The target is bis(5'-nucleosyl)-tetraphosphatase (symmetrical) from Alicyclobacillaceae.

Target sequence: MILEDIIDAVKDELSVQRFAHTRGVAETAEALAVRFGADPEKAKTAGWIHDIAREWSVDRAQDFARKIDVPQGFSQVPTLLHGPIAAYMLQHRFGLKDEDTANAVKYHTTGRAGMSLLEKVVCLADAIEPGRDFPDVPKIRDLATRDINRALAESFDSVIRFLLEEHRIILPLTVTTRNDLWRQVENGYDD

Starting binder, a 65-residue minibinder: MASEEEKKRKEAIKEILWEIRDFSIPEEIEEVEKEGGESEEGKERIAMYREMQAMISAIIRLLSR

Computed backbone of the complex, before any changes:
């Protein structure tokens, strides 16, 4: 019911290519949730909604963001607004109030320190869904079969390396997430 | 075929519809929830607002063709 409404709304908002990515994330997140012990239905739902605002104009996204709570710094990097917008829509447009699911959507691009298992699952699914083909993805997919924290730590290193190479803004939260994940790996934290 | 003026008018209408669907209606639903959204009357009022959101989405879809 709510999920069917979300999928219909996503069809209205996204190109065919972004819709295919979104379905891939939802399916990958569901599978990762089963593998690592997170809620598969919440993971699937977060995957389906996470990019609903991804193809909005900058003006539309900024107008929406001024009316909601966005994490510090997100307003200065408009390409990050779609996460908080989608999380707001999940709770207020679609009525799914679950905070863990909303946070998994809100922070799916940057992560954050102390991510829940559901948040980790959604972040990782976005990085490794079958349509991804960046150079590091085979290594990350292999790690994702057994070690979610190391898979994510490697994924965030790959993102930061890309942003550095492209001379693009790196939000401090992304670095915070990266450091927290490697601390967890070094402390022997496994799923 | 849509002129540039018709395209601008459709966009202006969609902006109003987005505001109603995504902010005004959710605010009304929150008020119902504060007043006892679990009652039969509260559930019926919330269902009405969800139907209104669906109707607005259909109008937006028509305007986007």

Every structure and every effect on binding described here comes from computational prediction, and none has been measured.

If we introduce D22W into the starting binder, the prediction is much looser binding. D22, on the binder's first helix, rests against the target's F64. An aromatic neighbor might seem to invite tryptophan, but the mutant cannot be placed on the target with confidence, so there are no new contacts to compare. The indole ring may be too large for the space that aspartate occupies. The starting binder remains the running best.

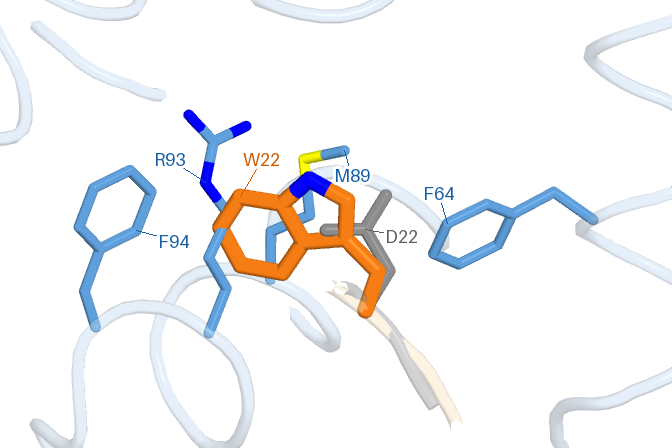
D22W laid onto the earlier design's pose near the target's F64, M89, R93 and F94, with the old side chain in gray, the new one in orange and target residues in blue. Here and below, any dashes link polar atoms that lie close in one sampled model; the text counts only contacts that most of the models share.

R61K, when placed in the running best, leaves predicted binding about where it was. R61, on the binder's second helix, forms a salt bridge with the target's D12. Lysine keeps that bridge and also lies against D12, while the binder's D22 gains a backbone hydrogen bond to the target's Y88. Either long, positive side chain appears to serve here. With no clear gain, R61 stays.

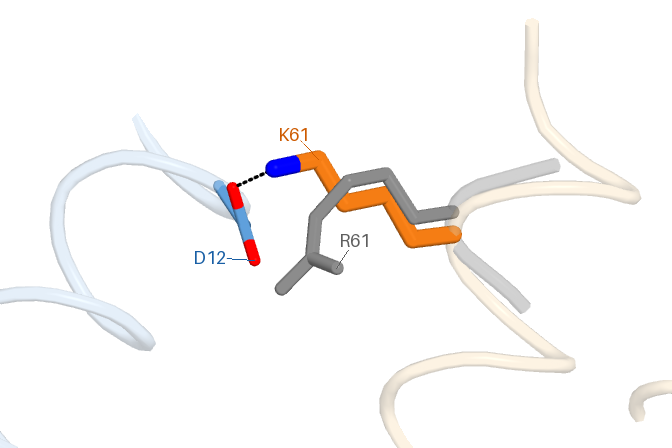
R61K beside the target's D12.

Swap in E19R and the design ends up a weaker binder in the model. E19, on the first helix, pairs with the target's K67 in a salt bridge. Arginine puts a positive charge next to that lysine, and trading attraction for repulsion is the likely cost. E19 is kept.

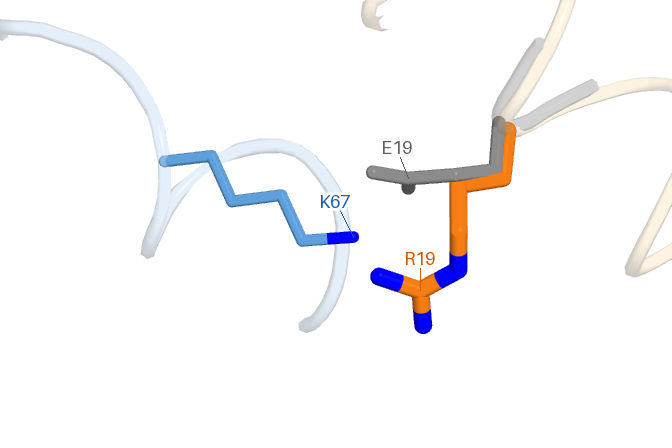
E19R beside the target's K67.

With R21E in place, the binder is predicted to underperform the running best. R21, also on the first helix, lies against the target's R93 and close to the positive charges of both R60 and R93, so an acid looks like a natural fit. Glutamate does keep the packing and forms a salt bridge with R93. Elsewhere, the binder's D22 bridges to R93 and its E30 to the target's K97, while its R50 loses a hydrogen bond to the backbone of the target's H92. These mostly favorable-looking changes do not explain the decline, and R21 stays.

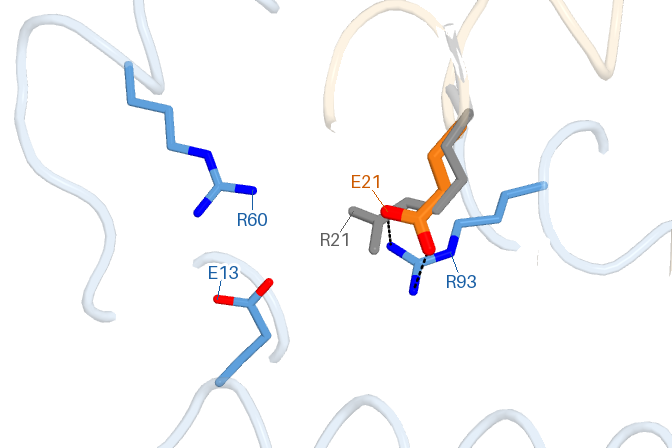
R21E among the target's E13, R60 and R93.

Applied to the running best, E19D is predicted to be binding-neutral. Aspartate is one carbon shorter than glutamate but still makes the salt bridge with the target's K67. Set beside the arginine result, this suggests that charge matters more than reach at position 19. The mutation is not carried forward.

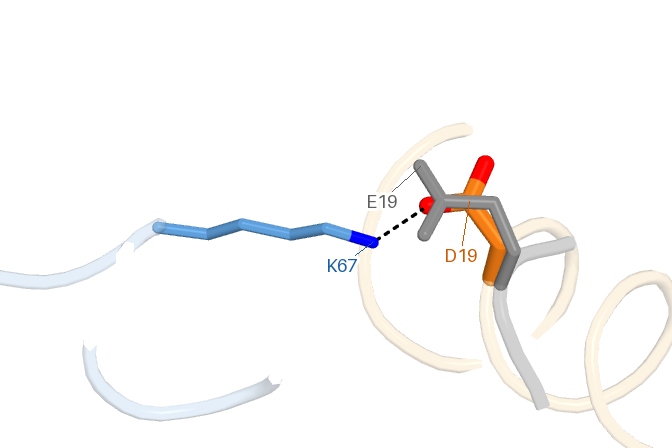
E19D beside the target's K67.

The expected effect of Q53I on affinity is beneficial. Q53, on the second helix, only grazes the target's H92 and R93, and isoleucine makes just a glancing contact with R93. The other changes are indirect: the binder's D22 and E30 gain salt bridges with the target's R93 and K97, its R61 settles against D12, and its R50 gives up the hydrogen bond to the H92 backbone. The gain may come from a small resettling of the interface, although most of these shifts also accompany R21E, so they cannot be the whole explanation. The Q53I design becomes the running best.

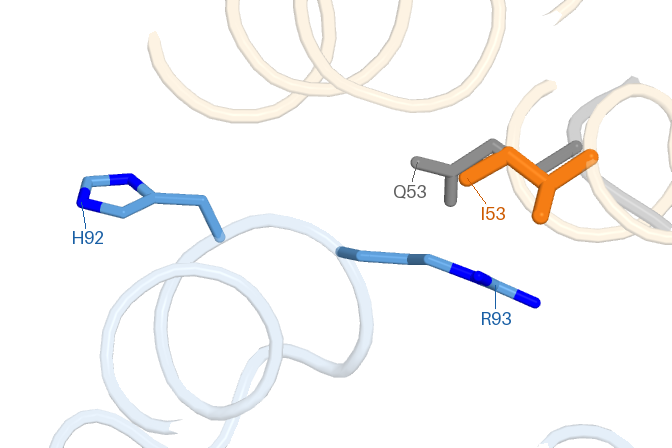
Q53I near the target's H92 and R93.

If we introduce E30R, we see looser binding in the prediction. E30, on the first helix, has a hydrogen bond to the target's H92 and a salt bridge with K97. Arginine keeps a hydrogen bond to H92 and leans on that residue, but it cannot pair with a lysine. The binder's E33 takes over the bridge to K97, and its D22 loses the one to R93. The compensation seems insufficient, which argues for an acid at position 30. E30 stays.

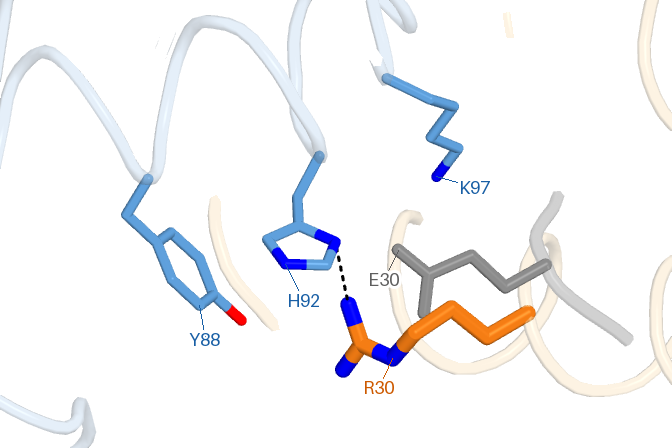
E30R near the target's Y88, H92 and K97.

R21T, when placed in the running best, shifts predicted binding sharply for the worse. Threonine removes the positive charge near the target's R60 and R93, yet the model no longer settles on a reliable complex. A short, branched side chain probably cannot reproduce the way arginine lies along R93, and it is also less favorable in a helix. R21 is retained.

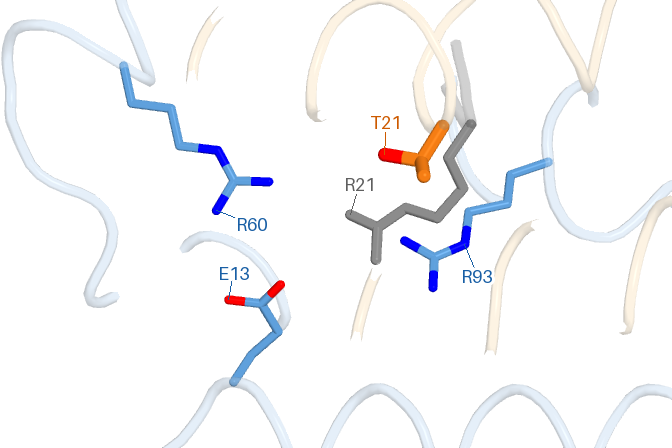
R21T near the target's E13, R60 and R93.

Swap in F23L and the result is predicted to be a much weaker binder. F23, on the first helix, nestles among the target's F64, K67, I68 and Y88, a patch of aromatic rings and aliphatic carbon. Leucine still touches F64, K67 and Y88 but no longer reaches I68. New salt bridges, from the binder's R21 to the target's E13 and from its E33 to K97, do not make up the difference. The patch seems to need the broad, flat ring as well as hydrophobicity, so F23 stays.

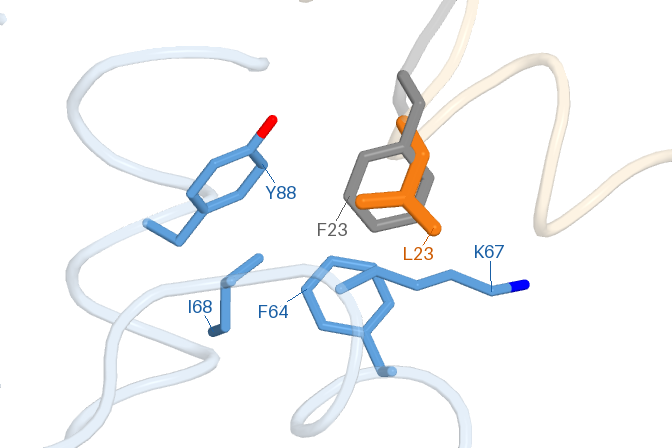
F23L among the target's F64, K67, I68 and Y88.

With K8E in place, the binder roughly matches the running best in predicted binding. Position 8 is early in the first helix, and neither lysine nor glutamate makes a lasting contact with the target. Reversing a charge away from the interface appears to matter little, and the mutation is not kept.

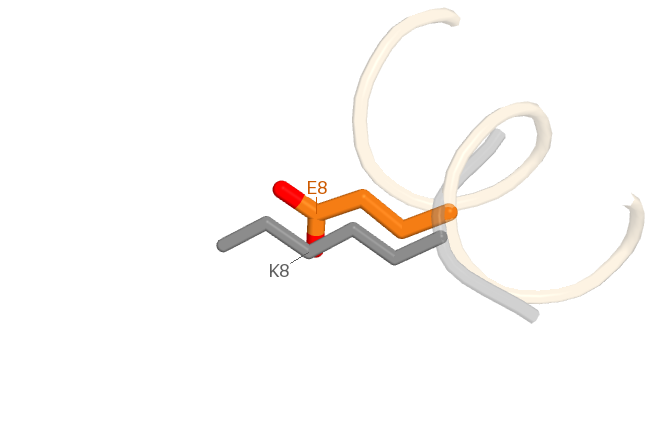
K8E, with no target residue close enough to be drawn.

Applied to the running best, I53D favors binding in the model. Where isoleucine only brushes the target's R93, aspartate forms a salt bridge with it. One helical turn along, the binder's S57 gains a hydrogen bond to the same arginine, and its R21 gains a salt bridge with the target's E13. A small acid probably suits this spot because it meets the charged tip of R93 and leaves room for the serine to join in. The D53 design is the new running best.

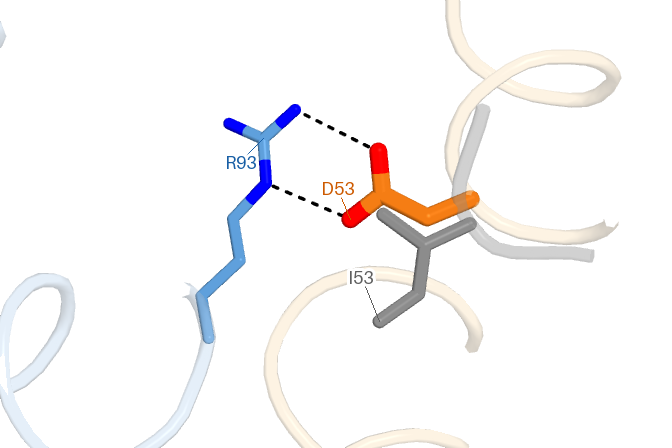
I53D beside the target's R93.

For D53Y, the expected effect on affinity is strongly detrimental. Tyrosine removes the carboxylate that pairs with the target's R93, and the predicted placement of the binder becomes uncertain. Lost charge alone is an unlikely explanation, since the designs with neutral glutamine or isoleucine here both dock. The bulk of the ring is the more plausible problem. D53 stays.

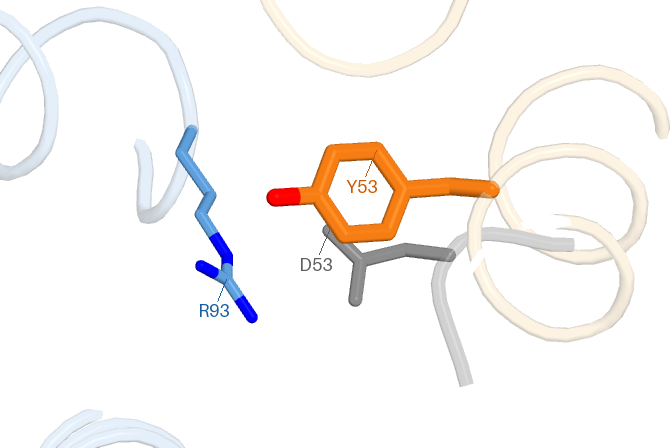
D53Y beside the target's R93.

If we introduce R21K, predicted binding becomes far looser. In the running best, R21 both bridges to the target's E13 and lies against R93. Lysine preserves the charge and most of the length, yet it gives no dependable bound structure. This points to the guanidinium group itself, whose flat face can pack against another arginine while its edge donates hydrogen bonds. A swap tolerated at position 61 is therefore not interchangeable with the same swap here, and R21 is kept.

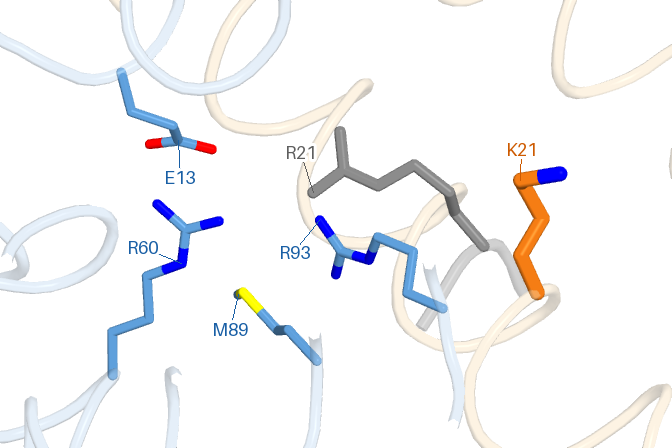
R21K near the target's E13, R60, M89 and R93.

P26T, when placed in the running best, moves predicted binding in an unfavorable direction. P26 sits within the first helix and presses against the target's H92. Threonine keeps that contact, and the binder's E30 also comes to rest on H92, so no lost contact accounts for the result. Proline may matter for its compact, nonpolar ring or for the local shape it gives the helix. It stays.

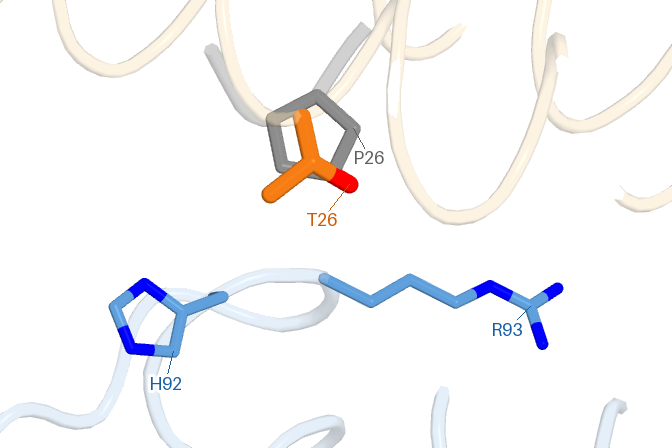
P26T near the target's H92 and R93.

Swap in P26N and the modelled design becomes a far weaker binder. Asparagine also sits against the target's H92, so the contacts again offer little explanation. Its polar amide gains no hydrogen bond to the target, and it lacks the backbone constraint of proline, either of which could contribute. The running best is unchanged.

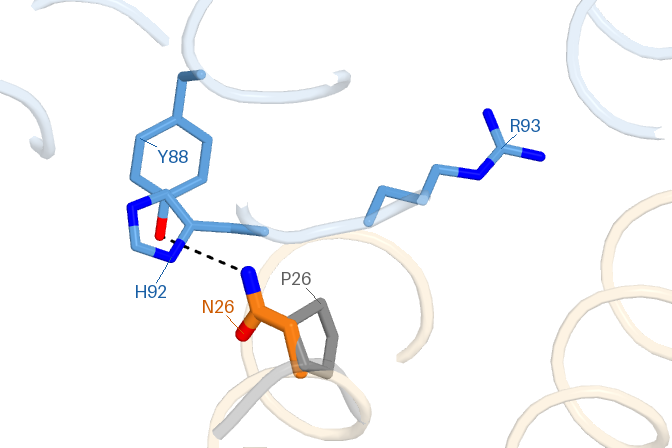
P26N near the target's Y88, H92 and R93.

With P26H in place, the binder is expected to fall far short of the running best. Histidine keeps the packing on the target's H92 and adds both packing and a hydrogen bond with Y88. More contacts thus come with a poorer prediction. Together with threonine and asparagine, this suggests that the shape proline provides matters more than what a replacement can reach. P26 is retained.

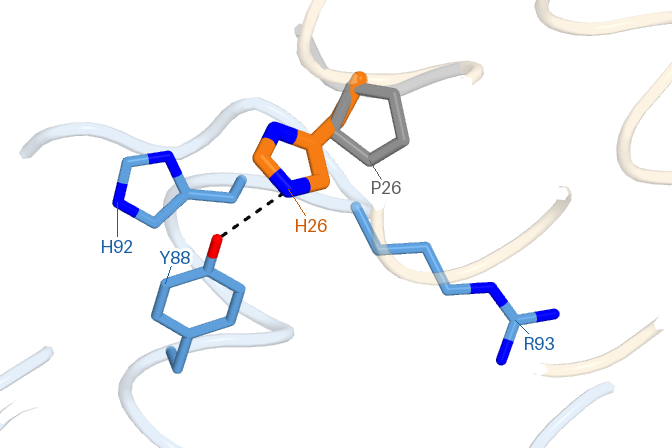
P26H near the target's Y88, H92 and R93.

Applied to the running best, F23I disfavors predicted binding. In this design F23 contacts the target's F64, K67 and Y88, and isoleucine touches the same residues. The binder's D22 also gains packing against the target's M89, and its P26 against R93. As with leucine, an aliphatic side chain probably fills the patch less well than the ring does. Because the decline occurs with no change in I68 contact, reaching I68 is unlikely to be all that phenylalanine offers. F23 stays.

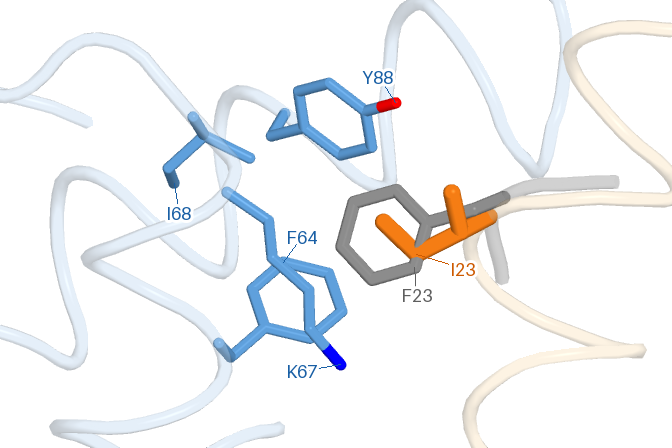
F23I among the target's F64, K67, I68 and Y88.

The expected effect of R21E, now tested alongside D53, is severely detrimental to affinity. The same mutation gives a more moderate decline in the starting binder, but here the model finds no convincing way to dock the design. Glutamate would replace the salt bridge to the target's E13 with a like-charge encounter, and R93 already has an acidic partner in the binder's D53. Both may add to the cost of losing the guanidinium group. The mutation is not kept.

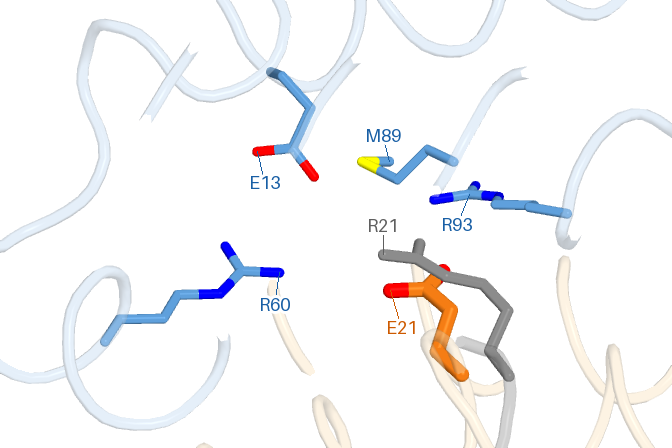
R21E near the target's E13, R60, M89 and R93.

The best design overall differs from the start only by Q53D, reached by way of isoleucine. It is predicted to bind better than the starting binder, and its interface is modelled with confidence.

Final sequence: MASEEEKKRKEAIKEILWEIRDFSIPEEIEEVEKEGGESEEGKERIAMYREMDAMISAIIRLLSR

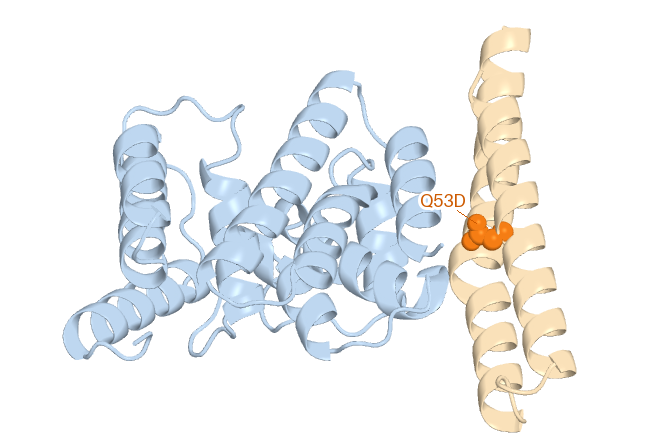
The whole final complex, with the target in pale blue, the binder in pale orange and the side chain that differs from the start as orange spheres.

Against this target, the predictions favor a binder whose first helix presents closely fitting side chains: phenylalanine at 23 against the target's F64, K67 and Y88, proline at 26 against H92, and arginine at 21, lying on R93 and bridging to E13. Every replacement tried at these positions lowers predicted binding. The binder's D22 rests on the target's F64, and its W18 rests on R60, though the importance of W18 is untested.

Around that center, the predictions favor complementary charges: either acid at binder position 19 for the target's K67, glutamate at 30 for H92 and K97, and arginine or lysine at 61 for D12. The improvement comes at position 53, where aspartate, supported by the binder's S57, engages the target's R93. The predictions argue against bulky aromatics at 22 and 53, arginine at 19 and 30, and aliphatic stand-ins for F23. They also argue against removing R21 merely because it sits near positive charges, and against assuming that extra contacts mean tighter predicted binding.